Tuning a minibinder against an Escherichia coli LysR family regulator

An arginine on one of the target's helices is the landmark of this site, drawing in the binder's N-terminal loop and both of its helices. The target is an Escherichia coli LysR family transcriptional regulator, possibly just one domain of it, and the binder has 77 residues. Nothing here is measured: the structures are computed, and each effect on binding is a model's presumably sensible estimate.

The target sequence is MMKIEPSILPSLAWFALIVRAGSFSIAASEMGITRAALSQNLKSLEERLNTKLIYRTTRNMSLTEEGQRLYEVLVSALGQIDDAL

The starting binder is MKLSKEELERNREIAKQLVREFHALKRKVEANGGEPTEEEREALEFLKIDVRNGARNIAERNGLDFDELMEEFYAAQ

In silico complex, binder last:
């Protein structure tokens, strides 16, 4: 059975959207929330997972190794869900 | 993985809106004496970074020219 609490699932989807859009502000606009709210949600996700997913201190957005691996899994999982619908 | 045609158009429109927001914030700061608060300075920097990162993502995913995208976004003013 799933070890991850269901409440984390929206944050995972938001993380995937940030990566797909390549930009916090573009992703936040797509979601209808502020950039600050999205950034806080990512920080909270990283705290819950006890891992860093996105380097925030660079001029270019880049994924950590953990972030890249998680993103690849999420893309696959979301794709399977999309195929089922 | 390429952005879909719909995603691409939406991201391009949002990027243009971000540029409009950047210029509006700059005008606000100038109207208030030209010295941004720390919050305003950070917002100006993030808007510039996020437009550039959006253009880079589109260019890389869809095989478009980064410089042409940046020109398009900033010309929307």
């Amino acid at each position: 059975m799933m070890k991850i609490e269901p409440s984390i699932l929206p944050s995972l989807a938001w993380f995937a959207l940030i990566v797909r859009a390549g930009s916090f502000s573009i992703a936040a606009s797509e979601m209808g929330i502020t950039r600050a709210a999205l950034s806080q949600n990512l920080k909270s996700l990283e705290e819950r997972l006890n891992t860093k997913l996105i380097y925030r201190t660079t001029r270019n957005m880049s994924l950590t190794e953990e972030g890249q691996r998680l993103y690849e899994v999420l893309v696959s999982a979301l794709g399977q869900i999309d195929d089922a619908l | 993985m390429k952005l879909s045609k719909e995603e691409l158009e939406r991201n391009r429109e949002i990027a243009k809106q971000l540029v409009r927001e950047f210029h509006a914030l700059k005008r606000k700061v100038e109207a208030n004496g030209g010295e941004p608060t720390e919050e305003e300075r950070e917002a100006l920097e993030f808007l510039k970074i996020d437009v550039r990162n959006g253009a880079r993502n589109i260019a890389e995913r869809n095989g478009l020219d980064f410089d042409e995208l940046m020109e398009e976004f900033y010309a929307a003013q």

That arginine is the target's Arg20. After it, a loop of Gly22 and Ser23 leads into a helix bearing Ser25, Ile26, Ser29 and Glu30, which the binder's first helix lies against. The binder's second helix runs past this loop, the target's Arg35 and another target loop, Thr58 to Asn60. Each round alters the parent, the best binder so far, and is judged against it.

We begin with p.Gly54Ser in the second helix, where the glycine grazes the target's Ala21, Gly22, Ser23 and Ile26. The change is predicted to weaken binding. The serine hydrogen-bonds to Ser23 and packs against Ile26, but the binder's Lys2, Leu3 and Glu7 all lose Arg20. Even a small side chain here probably nudges the binder out of place.

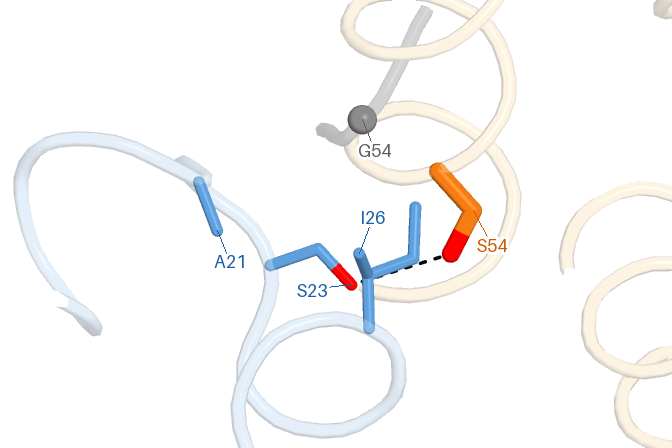
The p.Gly54Ser change near Ala21, Ser23 and Ile26, with the old residue gray, the new one orange and target residues blue. Dashes in these pictures mark polar contacts in a single prediction; the description keeps to bonds found in a majority of the models.

Next is p.Asp50Asn. This second-helix aspartate hydrogen-bonds through its backbone to the target's Ser23, bonds to both backbone and side chain of Ser25, and forms a salt bridge with Arg35. Binding is predicted to diminish sharply, and no reliable pose emerges. Asparagine has nearly the same shape, so the charge likely matters: a carboxylate suits both the arginine and the exposed backbone amides at the start of a helix.

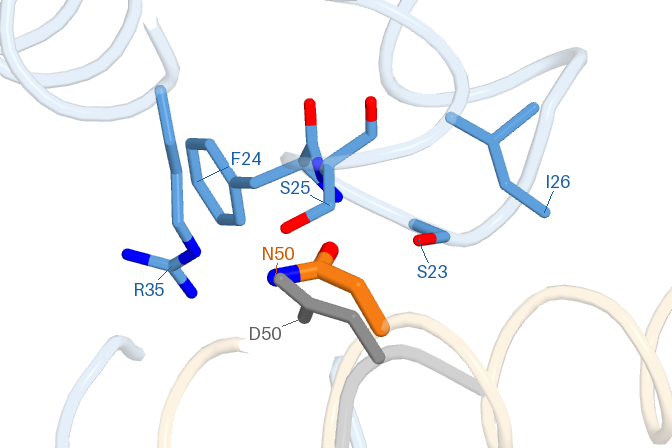
The p.Asp50Asn variant laid onto the parent's pose, by target Ser23, Ser25 and Arg35.

In the N-terminal loop, p.Lys2Pro replaces a lysine whose backbone hydrogen-bonds to the target's Arg20. This is predicted to boost binding, and the variant becomes the parent. Proline keeps the same bond, so the contacts offer no explanation, though its ring may steady the loop.

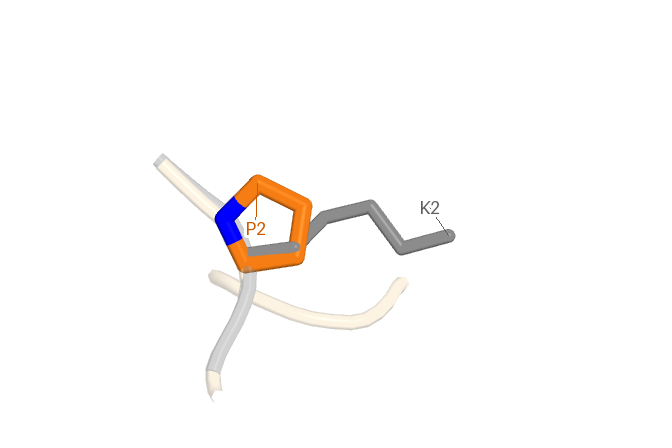
The p.Lys2Pro change, with no target residue near enough to draw.

With p.Ile49Leu, a second-helix residue resting on the target's Thr58 becomes its isomer. The swap is predicted to weaken binding greatly. Leucine lies against Arg59 instead, a small shift that does not account for so large a loss.

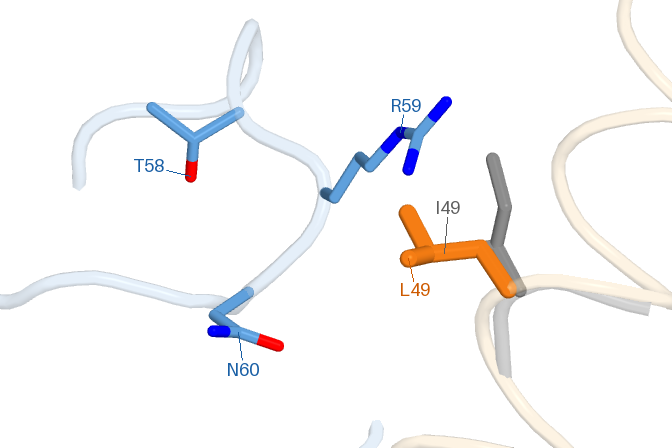
The p.Ile49Leu change beside target Thr58, Arg59 and Asn60.

One round combines p.Ser4Val, p.Ile49Ala and p.Gly54Ala. In the parent, Ser4 of the N-terminal loop skims the target's Arg20, Ile49 rests on Thr58, and Gly54 grazes the stretch around Ser23. Together they are predicted to diminish binding. Val4 has no lasting contact, Ala49 meets Arg59 and Ala54 meets Ile26, while the pose shifts and binder residues 2, 3 and 7 release Arg20. That echoes the serine at 54, although no single change can be blamed.

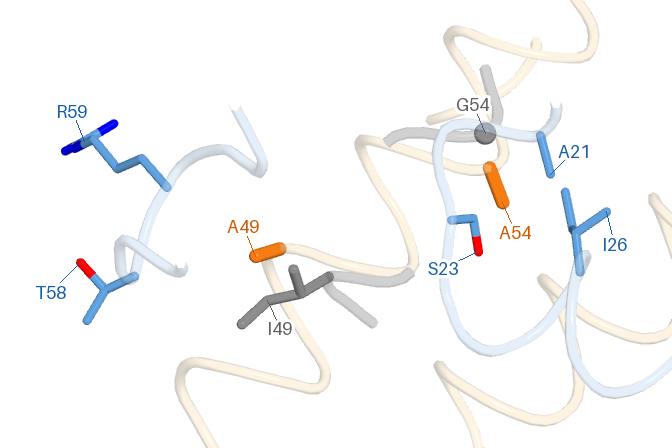
The p.Gly54Ala and p.Ile49Ala changes, with target Ala21, Ser23, Ile26, Thr58 and Arg59.

Then come p.Glu7Tyr, p.Phe46Trp and p.Asn53Ser. Glu7, in the first helix, forms a salt bridge with the target's Arg20; in the second, Phe46 lies on Arg35 and Asn53 brushes Gly22 and Arg59 to Met61. The set is predicted to weaken binding. Tyr7 packs on Arg20 and bonds to Glu30, Trp46 spans the target's Arg35 and Arg56, and Ser53 bonds to the Gly22 backbone. Yet the salt bridge is gone, Pro2 and Leu3 leave Arg20, and the binder's Asn57 stops packing on Ala21, which may outweigh those gains.

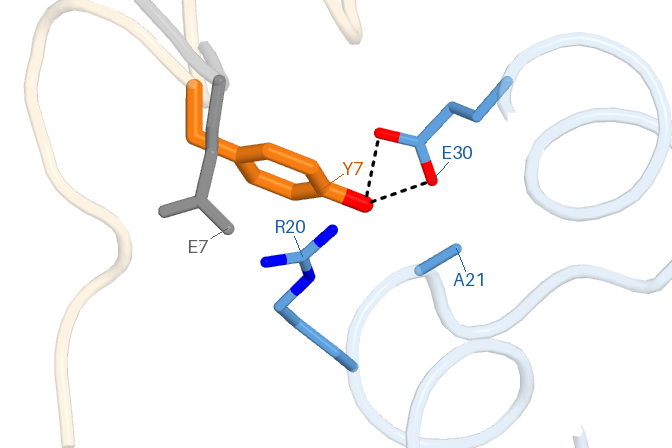
The p.Glu7Tyr change among target Arg20, Ala21 and Glu30.

In the first helix, p.Leu18Asn alters a leucine that sits against the target's Ser25. It is predicted to diminish binding severely, leaving no trustworthy pose. A shorter, polar side chain presumably cannot supply the same snug nonpolar packing.

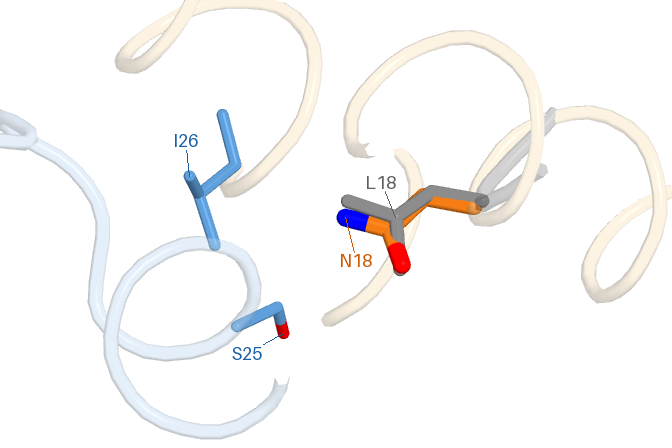
The p.Leu18Asn variant superposed on the parent's pose, near target Ser25 and Ile26.

The change p.Asn53Asp puts a charge on the residue that brushes the target's Gly22 and Arg59 to Met61. This is predicted to weaken binding. The aspartate does gain a salt bridge to the target's Arg56, so the contacts leave the loss unexplained.

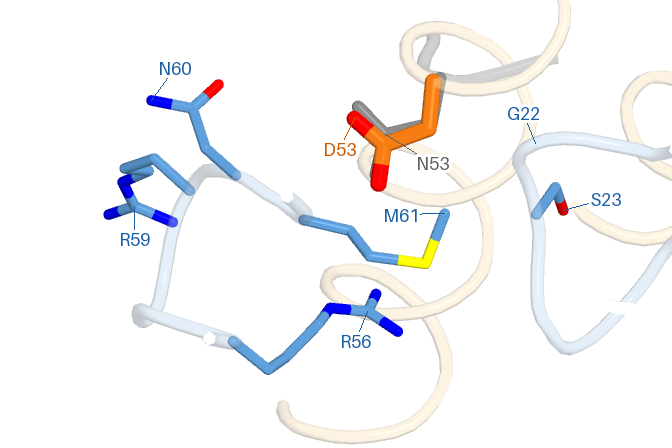
The p.Asn53Asp change, with target Gly22, Ser23, Arg56 and Arg59 to Met61.

Further along the site, p.Phe46Asn removes the ring lying on the target's Arg35. The change is predicted to strengthen binding and is carried forward. Asparagine still packs on Arg35, so the ring appears dispensable; perhaps a small polar group better suits this charged neighborhood.

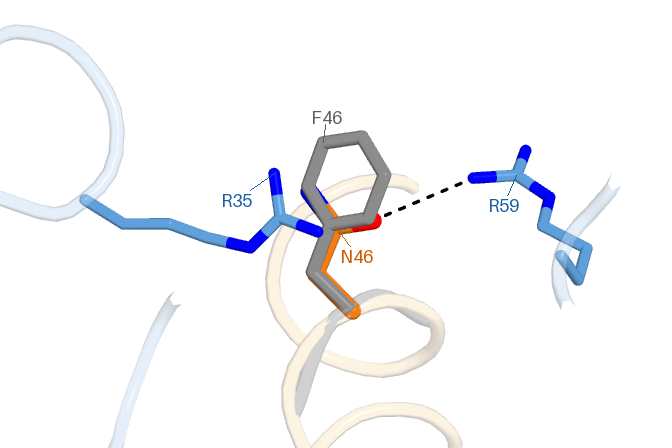
The p.Phe46Asn change next to target Arg35 and Arg59.

Now p.Asn11His, p.Ile49Ser and p.Asn53Asp arrive together. In this parent, Asn11 of the first helix packs on the target's Ile26 and bonds to Glu30, Ile49 has no persistent contact, and Asn53 still brushes Gly22 and Arg59 to Met61. The trio is predicted to boost binding, and all three pass into the parent. His11 keeps the hydrogen bond while covering Ala21, Ile26 and Glu30; Ser49 just reaches Thr58, and Asp53 settles against Ser23. The broader histidine is a plausible contributor, but none is isolated. Asp53 alone fared worse in an earlier parent, so its surroundings may matter.

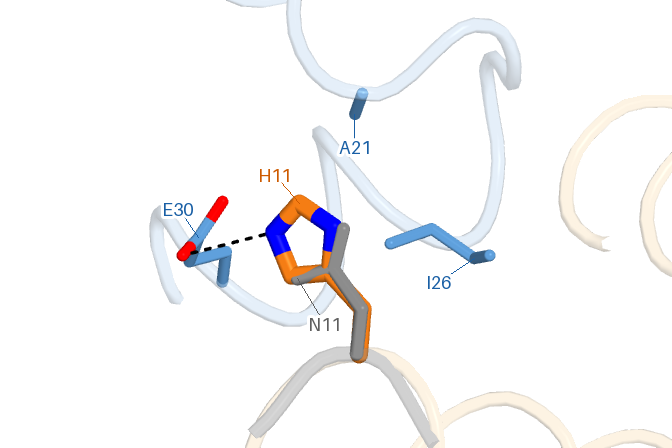
The p.Asn11His change against target Ala21, Ile26 and Glu30.

With p.Asp50Glu, the acid that holds the target's Ser23, Ser25 and Arg35 grows by one carbon. Binding is predicted to weaken greatly. The glutamate looks well connected, bonding to Ser23 and the Phe24 and Ser25 backbone and pairing with the target's Arg35 and Arg56. However, the bonds from its own backbone to Ser23 and to the Ser25 side chain go, and the binder's Asn46 leaves Arg35. Reach seems to matter as well as charge.

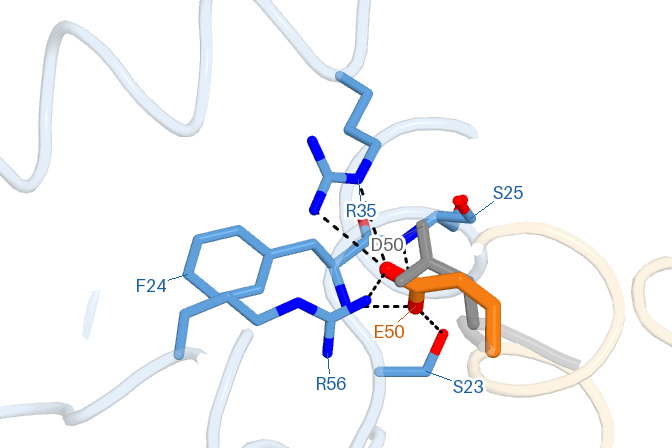
The p.Asp50Glu change, with target Ser23 to Ser25, Arg35 and Arg56.

The second helix next takes p.Ser49Met, p.Arg56Leu and p.Asn57Lys. Ser49 is in slight contact with the target's Thr58, the binder's Arg56 bonds to Asn60, and Asn57 bonds to the backbone of Arg20 and Ala21 while packing on Ala21 and Gly22. These changes are predicted to diminish binding drastically, with no dependable pose. Losing the asparagine's close fit to the backbone is a likely cause, though the other two could contribute.

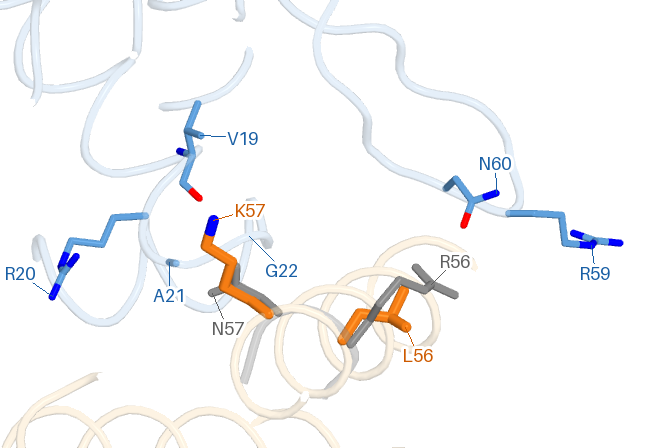
The p.Asn57Lys and p.Arg56Leu changes placed on the parent's pose, near target Arg20 to Gly22, Arg59 and Asn60.

In the C-terminal tail, p.Ala76Val alters a residue with no stable target contact. Binding is predicted to stay about the same, and the parent is retained. Valine finds no lasting partner either, consistent with a position outside the interface.

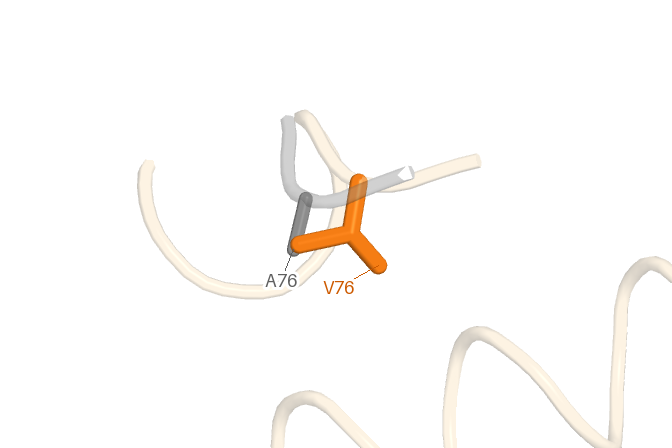
The p.Ala76Val change, with no target residue within drawing range.

The change p.Gly54Leu returns to the glycine facing the target's Ala21 to Ser23 and Ile26. It is predicted to weaken binding severely, and the model cannot place the binder with confidence. Taken with serine and alanine, this suggests that the helix passes too close to the target to leave room for a side chain.

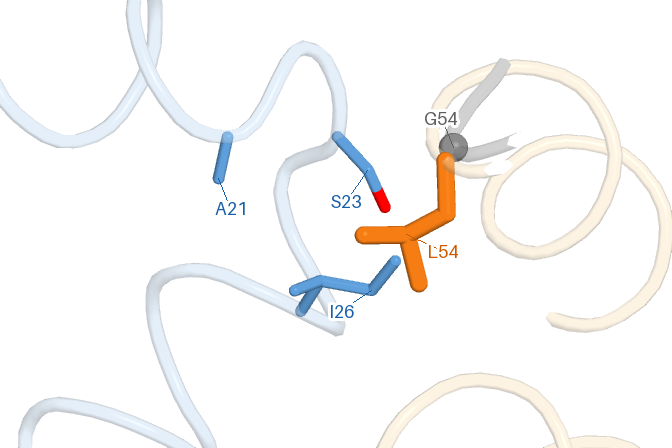
The p.Gly54Leu variant overlaid on the parent's pose, by target Ala21, Ser23 and Ile26.

Another round joins p.Pro2Leu, p.His11Leu and p.Asp50Thr. Pro2 bonds through its backbone to the target's Arg20, His11 covers Ala21, Ile26 and Glu30, and Asp50 holds Ser23, Ser25 and Arg35. Binding is predicted to diminish steeply, and no convincing pose remains. Given the other substitutions at 50, losing the aspartate could suffice, but the leucines are not tested separately.

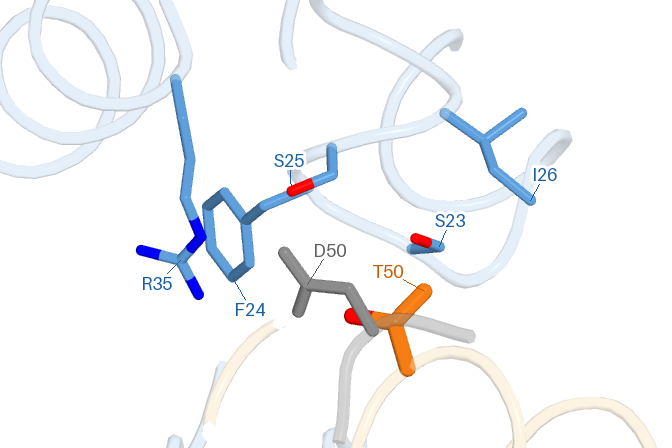
The p.Asp50Thr change set on the parent's pose, with target Ser23 to Ile26 and Arg35.

With p.Arg10Leu, p.Asp53Lys and p.Asn57Asp, three charges change. Arg10, in the first helix, now forms a salt bridge with the target's Glu30, Asp53 rests on Ser23, and Asn57 bonds to the Arg20 and Ala21 backbone. The combination is predicted to weaken binding greatly, again without a credible pose. Each is suspect: leucine cannot form the salt bridge, lysine brings positive charge near target arginines, and aspartate cannot donate hydrogen bonds to backbone carbonyls.

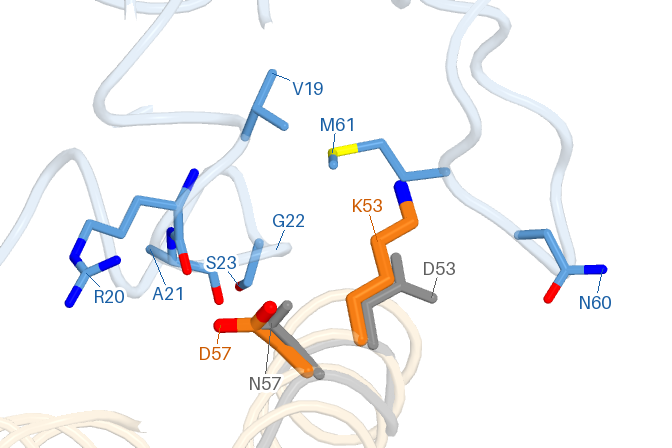
The p.Asp53Lys and p.Asn57Asp changes laid onto the parent's pose, near target Arg20 to Ser23, Asn60 and Met61.

In the first helix, p.Ile14Tyr replaces an isoleucine nestled against the target's Ile26, Ser29 and Glu30. This is predicted to diminish binding sharply, and the binder finds no settled position. The ring is probably too large for the space between the helices.

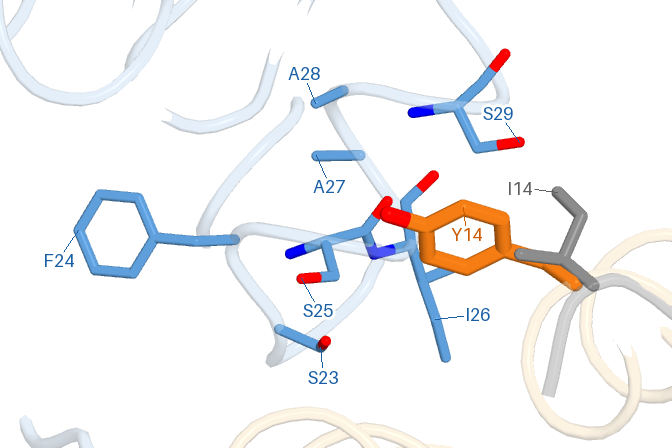
The p.Ile14Tyr variant superposed on the parent's pose, along target Ser23 to Ser29.

One turn along, p.Leu18Tyr enlarges the residue on the target's Ser25. Binding is predicted to weaken greatly. Tyrosine keeps the packing and bonds to the Ser25 backbone, but the binder's Asp50 loses its own bond to that backbone, and its Arg61 stops packing on Arg20. With asparagine also faring badly, this position seems to prefer a medium-sized aliphatic side chain.

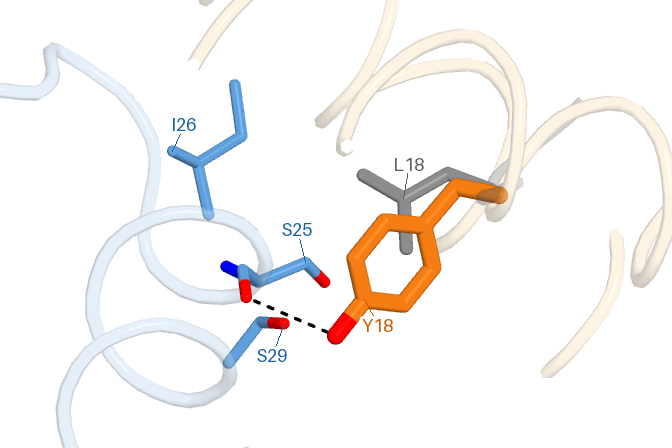
The p.Leu18Tyr change beside target Ser25, Ile26 and Ser29.

The best design overall carries p.Lys2Pro, p.Asn11His, p.Phe46Asn, p.Ile49Ser and p.Asn53Asp. It is predicted to bind far more strongly than the starting binder, with a confidently modelled interface.

Its sequence is MPLSKEELERHREIAKQLVREFHALKRKVEANGGEPTEEEREALENLKSDVRDGARNIAERNGLDFDELMEEFYAAQ

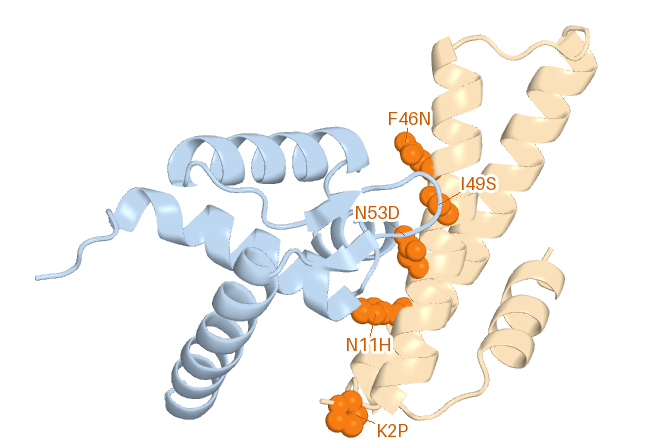
The final complex, with the target pale blue, the binder pale orange and the side chains that differ from the start as orange spheres.

For this target, the predictions favor an aspartate at binder position 50, with the charge and length to engage the target's Ser23, Ser25 and Arg35, and a glycine at 54 to let the helix lie close. They favor aliphatic Ile14 and Leu18 against the target helix from Ser25 to Glu30, and a proline at 2 and asparagine at 46 over the original residues. Less cleanly isolated, but present in the best design, are His11 and Arg10 facing the target's Glu30, Ser49 and Asp53 by its loops, and Leu3, Glu7, Asn57 and Arg61 around its Arg20.

They argue against even conservative swaps at 50, any side chain at 54, tyrosine at 14 or 18, asparagine at 18 and leucine at 49. A new hydrogen bond or salt bridge is no assurance of stronger predicted binding, especially when it comes at the cost of the existing hold on the target's Arg20 or Ser25.